Antibody mutations at a charged and nonpolar site on a Limosilactobacillus fermentum transposase

This site asked an antibody to cover nonpolar side chains that lay among acidic and basic ones. Burying a nonpolar group is generally favorable, whereas burying a charge strips away water that the binder must somehow replace. The target was a transposase from Limosilactobacillus fermentum, possibly a single domain of it, and the binder was an antibody Fv.

Target sequence: RFHIVSMLTQAFNQVRVAVMKQFDPNTREYRALKNSWRLYLLKSTSLNYTKEYYDRHLRQKVTMAERVGIGLDLDPQLAAGYELLQGAMTAL

Starting design: VH: EVQLQQSGAELVRPGALVKLSCKASGFTFGIHAIHWVKQRPEQGLEWIGRIIPEVGRTIYDPKFQGKASITADTSSNTAYLQLSSLTSEDTAVYYCARVRFLLGPGTLDYWGQGTSVTVSS VL: DIQMTQSPASLSVSVGETVTITCRASENIDDYLAWYQQKQGKSPQLLVYAASNLADGVPSRFSGSGSGTQYSLKINSLQSEDFGNYYCQHGYGSSPLTFGGGTKLEIK

The predicted pose of the binder on its target:
Amino acid sequence: RFHIVSMLTQAFNQVRVAVMKQFDPNTREYRALKNSWRLYLLKSTSLNYTKEYYDRHLRQKVTMAERVGIGLDLDPQLAAGYELLQGAMTAL
Amino acid sequence: EVQLQQSGAELVRPGALVKLSCKASGFTFGIHAIHWVKQRPEQGLEWIGRIIPEVGRTIYDPKFQGKASITADTSSNTAYLQLSSLTSEDTAVYYCARVRFLLGPGTLDYWGQGTSVTVSS
Amino acid sequence: DIQMTQSPASLSVSVGETVTITCRASENIDDYLAWYQQKQGKSPQLLVYAASNLADGVPSRFSGSGSGTQYSLKINSLQSEDFGNYYCQHGYGSSPLTFGGGTKLEIK
């Protein structure tokens, strides 16, 4: 049961790193996937949707939810993997 | 690809209620706010409000308080705009839209095709 | 709420001319301003974000500028496909979004 979440977490991270490597390391896209990557592994209901902070790697104000959304917008397989992981975490 | 598919045109009577839908695909629905925008014939764009589907949080422009109700169903990836007590002032095209956060907050880069609502006596 | 005052309300110009549309915010908006183009019967489409950045696929004859409370959209060497409606829009974080009143750009 919890092994399914671990498997999906590993698969998600493999996709994230693969997508990240398609971007130049000096881009905001690369940094969105490299930095703070643990945010993608949180339950979406645990993200903060209102408190803004300045993200120095993206050089813009974001909420925690927006920060995750920026990365997921970079690749449809990554967004799909996130949805699968969220479904597994919610069902358990 | 990000898509927002809106429901079909509505012809309704004054005083009625209408519920418009916006079905999302190609992105993580729960964490992205869905915005609603009104455009009356020969008029500009008016922001109605938005919802964050995962947590159900809404914000409305004060002009639409009591007129509009925004909801979302995360199981069907669909947001809804309900308009009550319809008058001729509610005759408009209604758009749903989504912000693209990498372009900065509040930048609506993804738009539905619009739903025409006609209120006629 | 922040009010966006857009001018002019309409322009009648010829292909090849240069046009400037302005947008004034009721308070400082820190460059959180977008410009949209809307053709008749179509959804709005993003032209400029963060005051001065062109959206993907937007021709370089479009440019955005300004800061604080004063912003402009400039269209150099107008083409026939540029006629339509233009809107500025402010939005920031969790604040309500606001649109300017629009500018109808018509062929002379």
């Amino acid at each position: 049961r919890f092994h399914i979440v671990s498997m999906l977490t590993q698969a998600f991270n493999q996709v994230r790193v693969a997508v990240m490597k398609q971007f130049d390391p000096n881009t905001r896209e690369y940094r969105a996937l490299k930095n703070s990557w643990r945010l993608y592994l949180l339950k979406s209901t645990s993200l903060n949707y209102t408190k803004e902070y300045y993200d120095r790697h993206l050089r813009q104000k974001v909420t925690m939810a927006e920060r995750v959304g920026i990365g997921l917008d970079l690749d449809p397989q990554l967004a799909a993997g996130y949805e699968l992981l969220q479904g597994a975490m919610t069902a358990l | 690809e990000v898509q927002l598919q809106q429901s079909g045109a509505e012809l309704v009577r004054p005083g009625a209620l209408v519920k418009l839908s916006c079905k999302a695909s190609g992105f993580t629905f729960g964490i992205h706010a869905i915005h609603w925008v009104k455009q009356r014939p020969e008029q500009g764009l008016e922001w109605i409000g938005r919802i964050i589907p995962e947590v159900g949080r809404t914000i409305y422009d004060p002009k639409f308080q009591g007129k509009a109700s925004i909801t979302a169903d995360t199981s069907s990836n669909t947001a809804y705009l309900q308009l009550s007590s319809l008058t001729s002032e509610d005759t408009a095209v209604y758009y749903c839209a989504r912000v693209r956060f990498l372009l900065g907050p509040g930048t609506l880069d993804y738009w539905g095709q619009g739903t025409s609502v006609t209120v006629s006596s | 709420d922040i009010q966006m005052t857009q001018s002019p309300a309409s322009l009648s110009v010829s292909v090849g001319e240069t046009v400037t549309i302005t947008c004034r915010a009721s308070e400082n908006i820190d460059d959180y301003l977008a410009w949209y183009q809307q053709k008749q019967g179509k959804s709005p489409q993003l032209l400029v974000y963060a005051a001065s950045n062109l959206a993907d696929g937007v021709p370089s004859r479009f440019s955005g500028s300004g800061s604080g409370t004063q912003y402009s959209l400039k269209i150099n060497s107008l083409q026939s496909e540029d006629f339509g409606n233009y809107y500025c829009q402010h939005g920031y974080g969790s604040s309500p979004l606001t649109f300017g009143g629009g500018t109808k750009l018509e062929i002379k």

Every structure and every effect on binding described here came from computation, with no experiment behind it. Binder residues are marked heavy or light and numbered sequentially along each chain, not by an antibody scheme; unmarked residues belong to the target. Each mutant was built on, and compared with, the working design, meaning the best one up to that point.

Heavy Arg98Tyr, in CDR-H3, made predicted binding much weaker. The arginine had formed a salt bridge with Asp73 on a target helix. Tyrosine hydrogen-bonded to the same aspartate, and heavy His32 gained a hydrogen bond to it too. Neutral donors were apparently a poor substitute for a positive charge beside this carboxylate, and the arginine stayed.

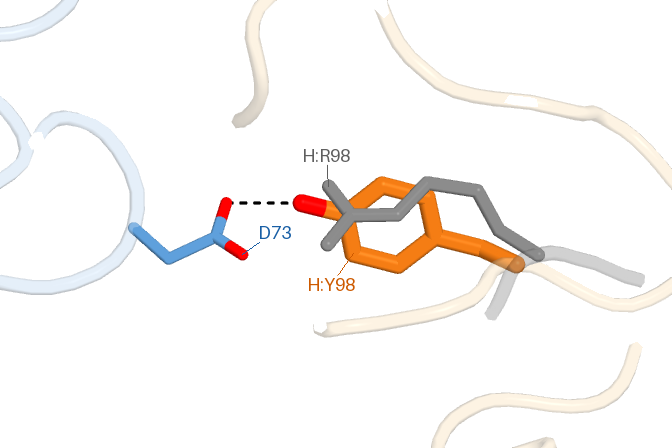
Heavy Arg98Tyr beside the target's Asp73, with the old side chain in gray, the new one in orange and the target in blue. Only one of the repeated predictions is pictured each time, with dashes for its possible hydrogen bonds; the text counts only contacts that most of the models share.

With heavy Ile31Phe, in CDR-H1, predicted binding was far weaker. Isoleucine had rested against Tyr49 and Val68, and the ring additionally reached Ser44, Gly69, Leu72 and Tyr82. New hydrogen bonds joined heavy His32 to Asp73 and the light Ser94 backbone to Glu52. However, heavy Thr28 lost Tyr82, and heavy Glu54 lost both its hydrogen bond and its packing with Ser44. The ring probably won its contacts by displacing its neighbors.

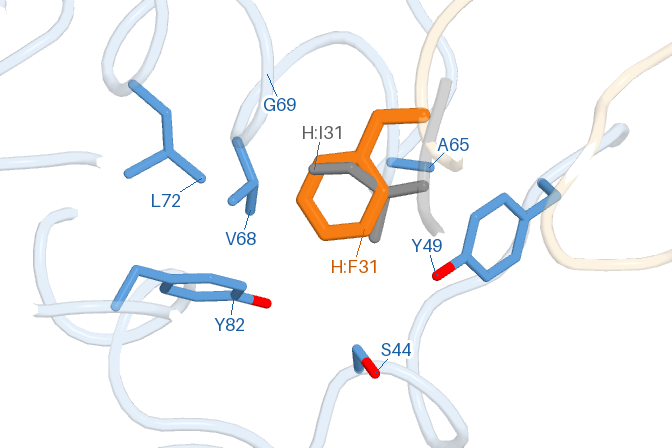
Heavy Ile31Phe among the target's Ser44, Tyr49, Val68, Gly69, Leu72 and Tyr82.

Heavy Gly104Lys, in CDR-H3, also weakened predicted binding greatly. The glycine had only grazed Gln60, and the lysine found no lasting partner. Heavy Leu102 lost its backbone hydrogen bond to Arg28 and its packing on Arg28 and Glu29, while new hydrogen bonds linked the heavy Leu103 backbone to Gln60 and heavy His32 to Asp73. Glycine may have permitted a loop shape that held heavy Leu102 in place.

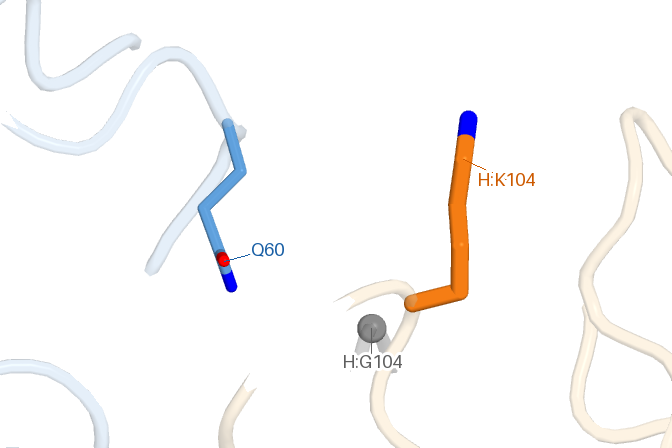
Heavy Gly104Lys near the target's Gln60.

The pair heavy Ile31Lys and light Ser94Gly gave much weaker predicted binding. Before, the isoleucine had packed on Tyr49 and Val68, and the CDR-L3 serine had brushed Glu52. The mutant could not be placed on the target with confidence, so its contacts were unknown. A charge on that nonpolar patch was a plausible cause, but this mutant could not separate the two mutations.

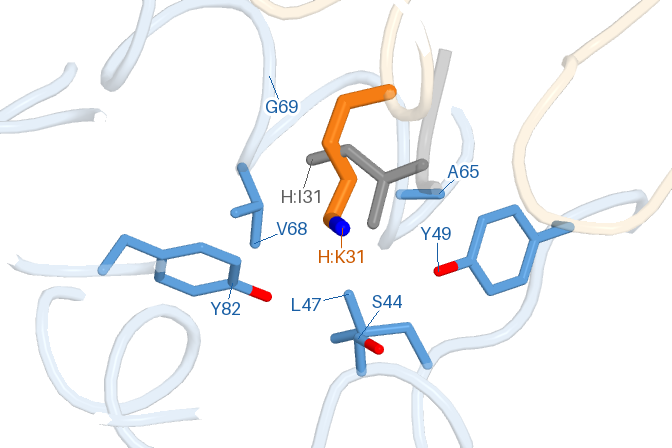
Heavy Ile31Lys with target residues including Ser44, Tyr49, Val68 and Tyr82.

Predicted binding was weaker with heavy Ile31Val. One carbon shorter, valine gave up the packing on Tyr49 and Val68 and made only glancing contact with Ser44, Tyr49, Ala65, Gly69 and Tyr82. Taken with the phenylalanine result, this suggested a nonpolar space that isoleucine fitted well, and isoleucine was retained.

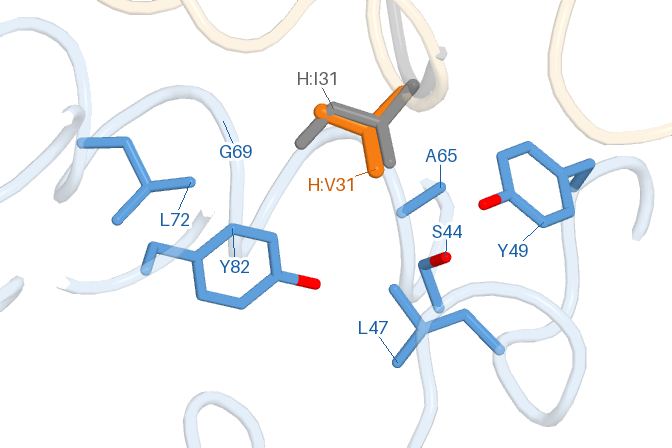
Heavy Ile31Val with the target's Ser44, Tyr49, Ala65, Gly69 and Tyr82.

Heavy Arg57Asn, in CDR-H2, made predicted binding stronger and became the working design. The arginine had lain against Thr50 in a target loop, whereas the asparagine had no persistent contact. The contacts therefore did not explain the gain. Possibly a long, charged side chain without an acidic partner had cost more than its packing returned.

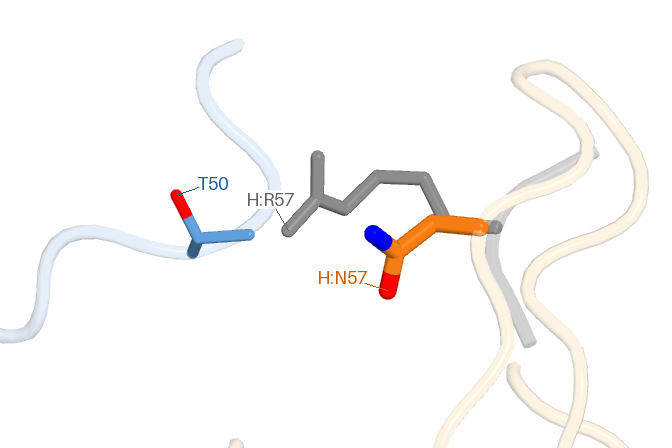
Heavy Arg57Asn near the target's Thr50.

Heavy Glu54Thr, in the same loop, left predicted binding weaker. Glutamate had hydrogen-bonded to Ser44 and packed on Ser44, Thr45 and Tyr49. The shorter threonine still touched Ser44 and Thr45 but lost both the hydrogen bond and the contact with the Tyr49 ring. Either loss could have mattered, and the glutamate was kept.

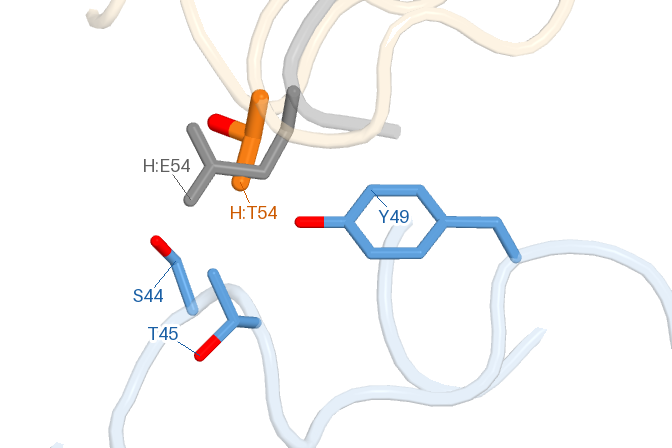
Heavy Glu54Thr beside the target's Ser44, Thr45 and Tyr49.

For heavy His32Gln, in CDR-H1, predicted binding was weaker by a wide margin. Histidine had sat at the edge of contact with Gly69 and Asp73, and glutamine formed a hydrogen bond to Asp73. That apparent gain left the result unexplained. Notably, a hydrogen bond from this position to Asp73 had also appeared in earlier mutants with much weaker predicted binding, so it was no sign of a better fit.

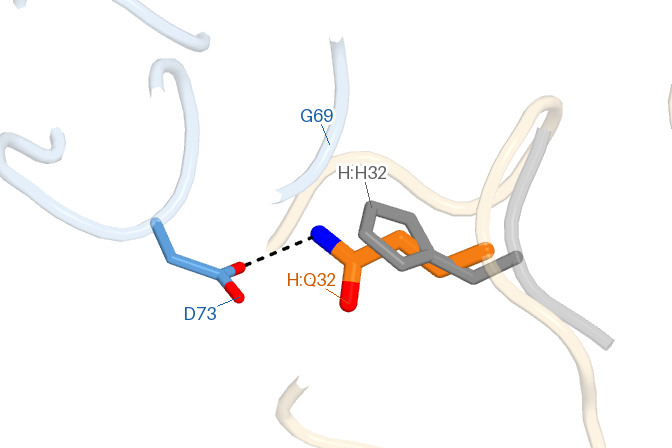
Heavy His32Gln near the target's Gly69 and Asp73.

Light Ser94Pro left predicted binding about the same. In the working design, the serine's backbone had hydrogen-bonded to Glu52. Proline, which has no backbone NH to donate, made no steady contact. That bond seemed to contribute little, and the mutation was not carried forward.

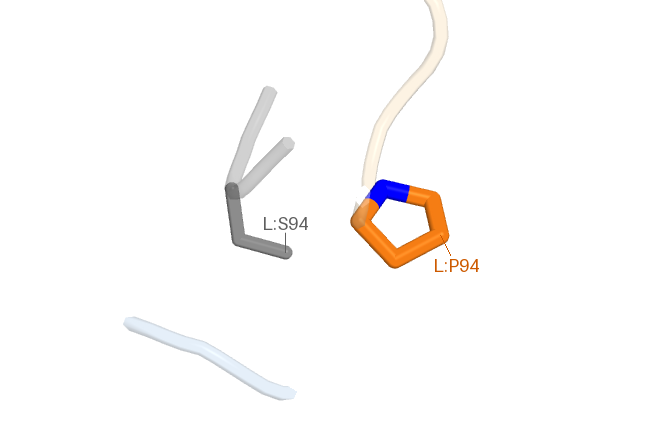
Light Ser94Pro, with the old binder laid onto the new pose and no target residue close enough to draw.

Light Tyr32Asn, in CDR-L1, produced weaker predicted binding. The tyrosine had hydrogen-bonded to the backbone of Lys61, on a target strand. Asparagine can make such bonds too, but it held no stable contact here, probably because it was too short to span the gap. The tyrosine remained.

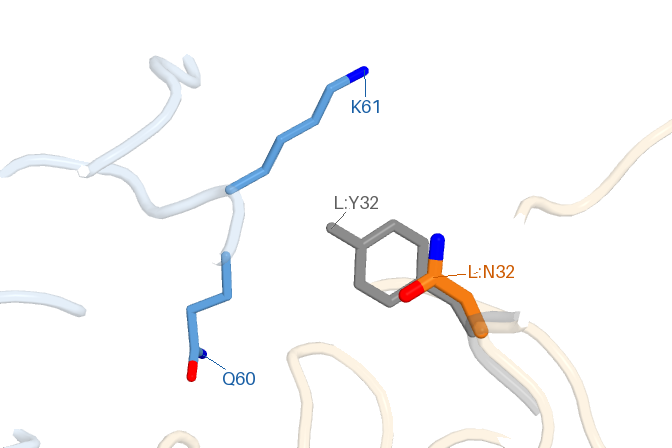
Light Tyr32Asn near the target's Gln60 and Lys61.

Predicted binding hardly moved with light Gly93Tyr, in CDR-L3. The glycine's backbone hydrogen bond to Glu52 gave way to packing of the ring on Lys61. An aromatic ring can lie comfortably along a lysine's hydrocarbon stem, but the exchange seemed to be an even one, and it was not adopted.

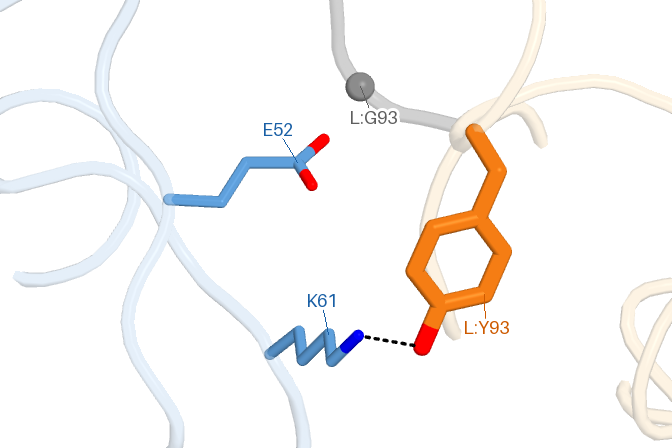
Light Gly93Tyr with the target's Glu52 and Lys61, the old binder laid onto the new pose.

Together, light Tyr92Thr and light Gly93Ser made predicted binding stronger, and both entered the working design. The tyrosine had been in marginal contact with Glu52 and Lys61, and threonine merely skimmed Glu52. Serine preserved the glycine's backbone hydrogen bond to Glu52, packed on that residue and added a hydrogen bond to Glu66. A small hydroxyl suited these acidic surroundings, but neither mutation was tried alone, so the credit belonged to the pair.

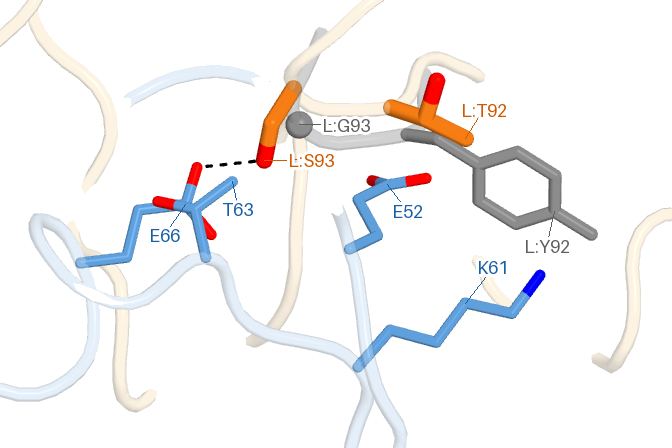
Light Tyr92Thr and light Gly93Ser with the target's Glu52, Lys61, Thr63 and Glu66.

Heavy Phe27Lys, in CDR-H1, had no clear effect on predicted binding. Phenylalanine had scarcely reached Asp73, while lysine packed on Ala79, Ala80 and Glu83. Heavy Thr28 gained packing on Ala79 and a backbone hydrogen bond to Glu83, but heavy Ile31 exchanged Tyr49 and Val68 for Ala65. The loop appeared to have shifted, with gains and losses canceling, and the mutation was set aside.

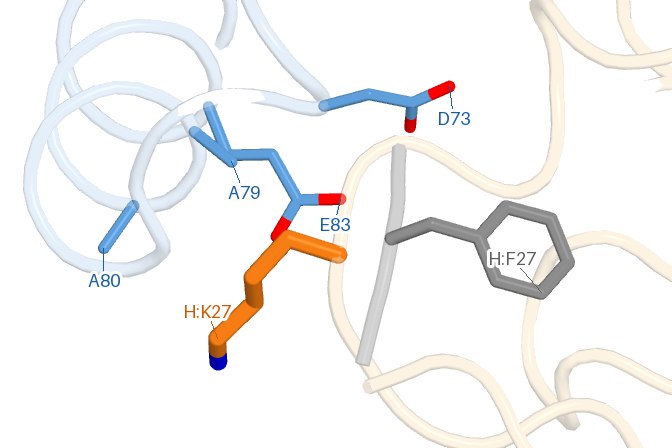
Heavy Phe27Lys with the target's Asp73, Ala79, Ala80 and Glu83.

With heavy Glu54Val, predicted binding was essentially unchanged, so the glutamate stayed. Valine lost the hydrogen bond to Ser44 and the packing on Ser44 and Thr45, yet remained against Tyr49. The similarly sized threonine had lost Tyr49 and fared worse. Although the two were tried on different working designs, this suggested that covering the aromatic ring mattered more than the hydrogen bond.

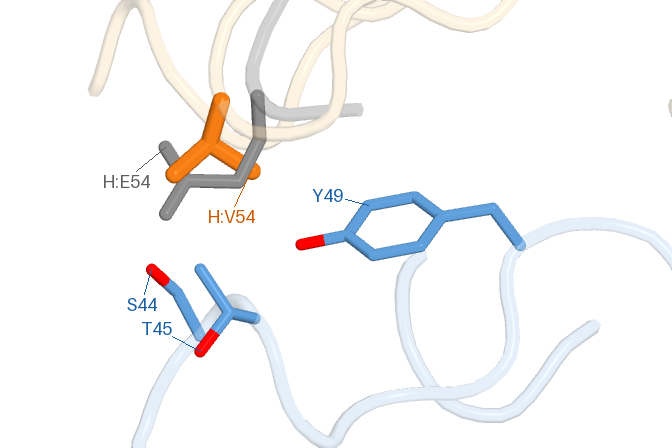
Heavy Glu54Val beside the target's Ser44, Thr45 and Tyr49.

Heavy Gly30Asn with heavy Leu102Ile left predicted binding at about the same level. In CDR-H1, asparagine hydrogen-bonded to Ser44, where glycine had just brushed Tyr49. In CDR-H3, isoleucine kept the backbone bond to Arg28 and the packing on Glu29 and Ile70, but no longer packed on Arg28. Light Ser94 gained a hydrogen bond to Glu52, while heavy Thr28 lost Leu72 and heavy Ile31 lost Val68. The polar gains may have offset the lost packing, and neither mutation was kept.

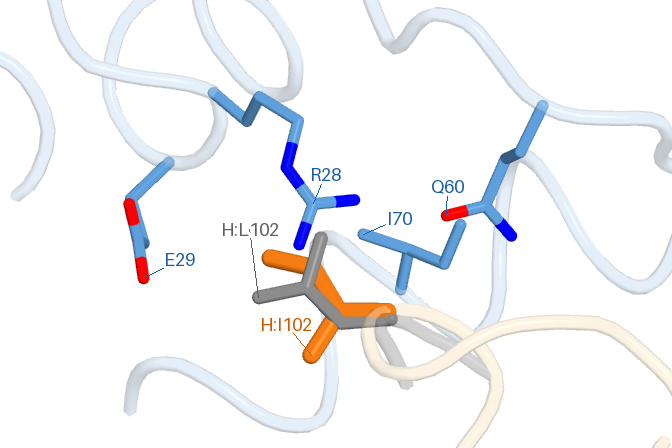
Heavy Leu102Ile with the target's Arg28, Glu29, Gln60 and Ile70.

Light Ser94Gly on its own made no appreciable difference to predicted binding and was not retained. Serine had been at the fringe of Thr50 and Glu52, and glycine stayed faintly in touch with Thr50 only. This tolerance pointed to heavy Ile31Lys as the likelier cause of the earlier pair's result, though the working design had changed since.

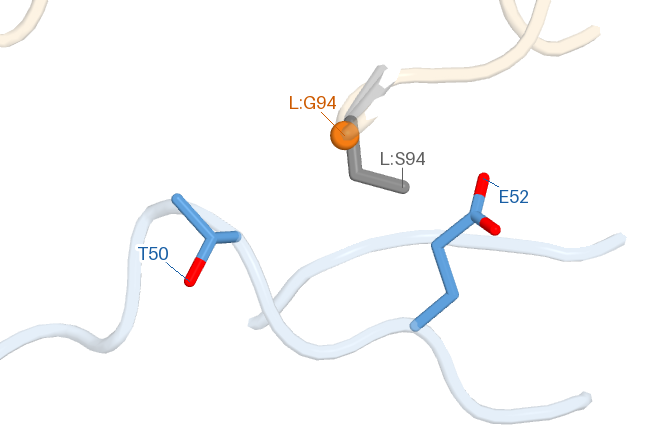
Light Ser94Gly near the target's Thr50 and Glu52.

Heavy Phe101Asp, in CDR-H3, gave stronger predicted binding and was carried forward. Aspartate kept the backbone hydrogen bond to Gln60 and the packing on Glu66 and Ile70, while heavy His32 took over the ring's contact with Gly69. The new carboxylate sat close to Glu66 and Asp73, where repulsion would be expected, so charge was an unlikely explanation. Removing the bulky ring may have let the loops settle more closely on the helix.

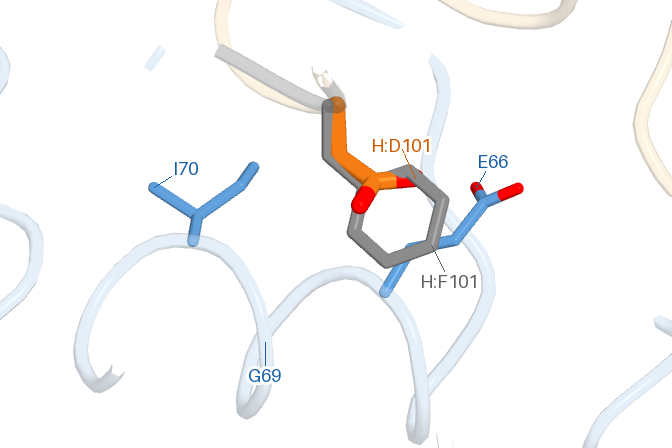
Heavy Phe101Asp with the target's Glu66, Gly69 and Ile70.

Heavy Asp101Val then left predicted binding much as it was. Valine maintained the backbone bond to Gln60 and the packing on Glu66 and Ile70 without the like-charge pairing, although heavy Thr28 lost Leu72. That an acidic and a nonpolar residue did about equally well supported small size as the useful property here. The aspartate remained.

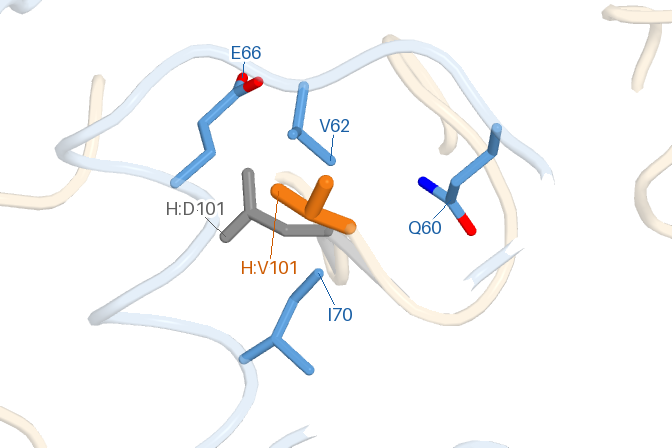
Heavy Asp101Val with the target's Gln60, Val62, Glu66 and Ile70.

The best design overall thus carried heavy Arg57Asn, heavy Phe101Asp, light Tyr92Thr and light Gly93Ser. Its predicted binding was far stronger than that of the starting design, and its interface was modelled with confidence.

Final design: VH: EVQLQQSGAELVRPGALVKLSCKASGFTFGIHAIHWVKQRPEQGLEWIGRIIPEVGNTIYDPKFQGKASITADTSSNTAYLQLSSLTSEDTAVYYCARVRDLLGPGTLDYWGQGTSVTVSS VL: DIQMTQSPASLSVSVGETVTITCRASENIDDYLAWYQQKQGKSPQLLVYAASNLADGVPSRFSGSGSGTQYSLKINSLQSEDFGNYYCQHGTSSSPLTFGGGTKLEIK

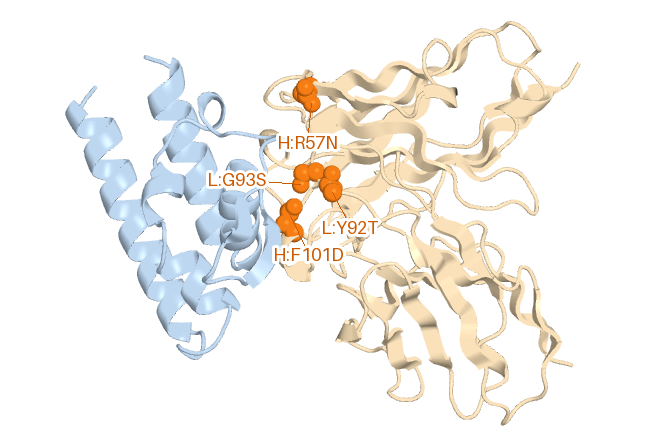
The final complex, with the target in pale blue, the binder in pale orange and the side chains that differ from the start as orange spheres.

For this target, the predictions favored a positive charge at heavy 98 facing Asp73 and a medium-sized nonpolar side chain, isoleucine among those tried, at heavy 31 against Tyr49 and Val68. Heavy Ile52 and heavy Val55 also covered Tyr49, and heavy 54 did best when it reached that ring. In CDR-H3, they favored a small residue at heavy 101 with its backbone bonded to Gln60, an aliphatic one at heavy 102 against Glu29 and Ile70 with its backbone bonded to Arg28, and glycine at heavy 104. They preferred histidine at heavy 32 and asparagine over arginine at heavy 57. On the light chain, they favored tyrosine at 32 reaching the Lys61 backbone and the small hydroxyl pair at 92 and 93 near Glu52 and Glu66, while light 94 was permissive.

The predictions weighed against trading the salt bridge for neutral hydrogen bonds, enlarging, shortening or probably charging heavy 31, placing lysine at heavy 104 and keeping a large ring at heavy 101. Added contacts alone were a poor guide to predicted binding, especially when they came at a neighbor's expense.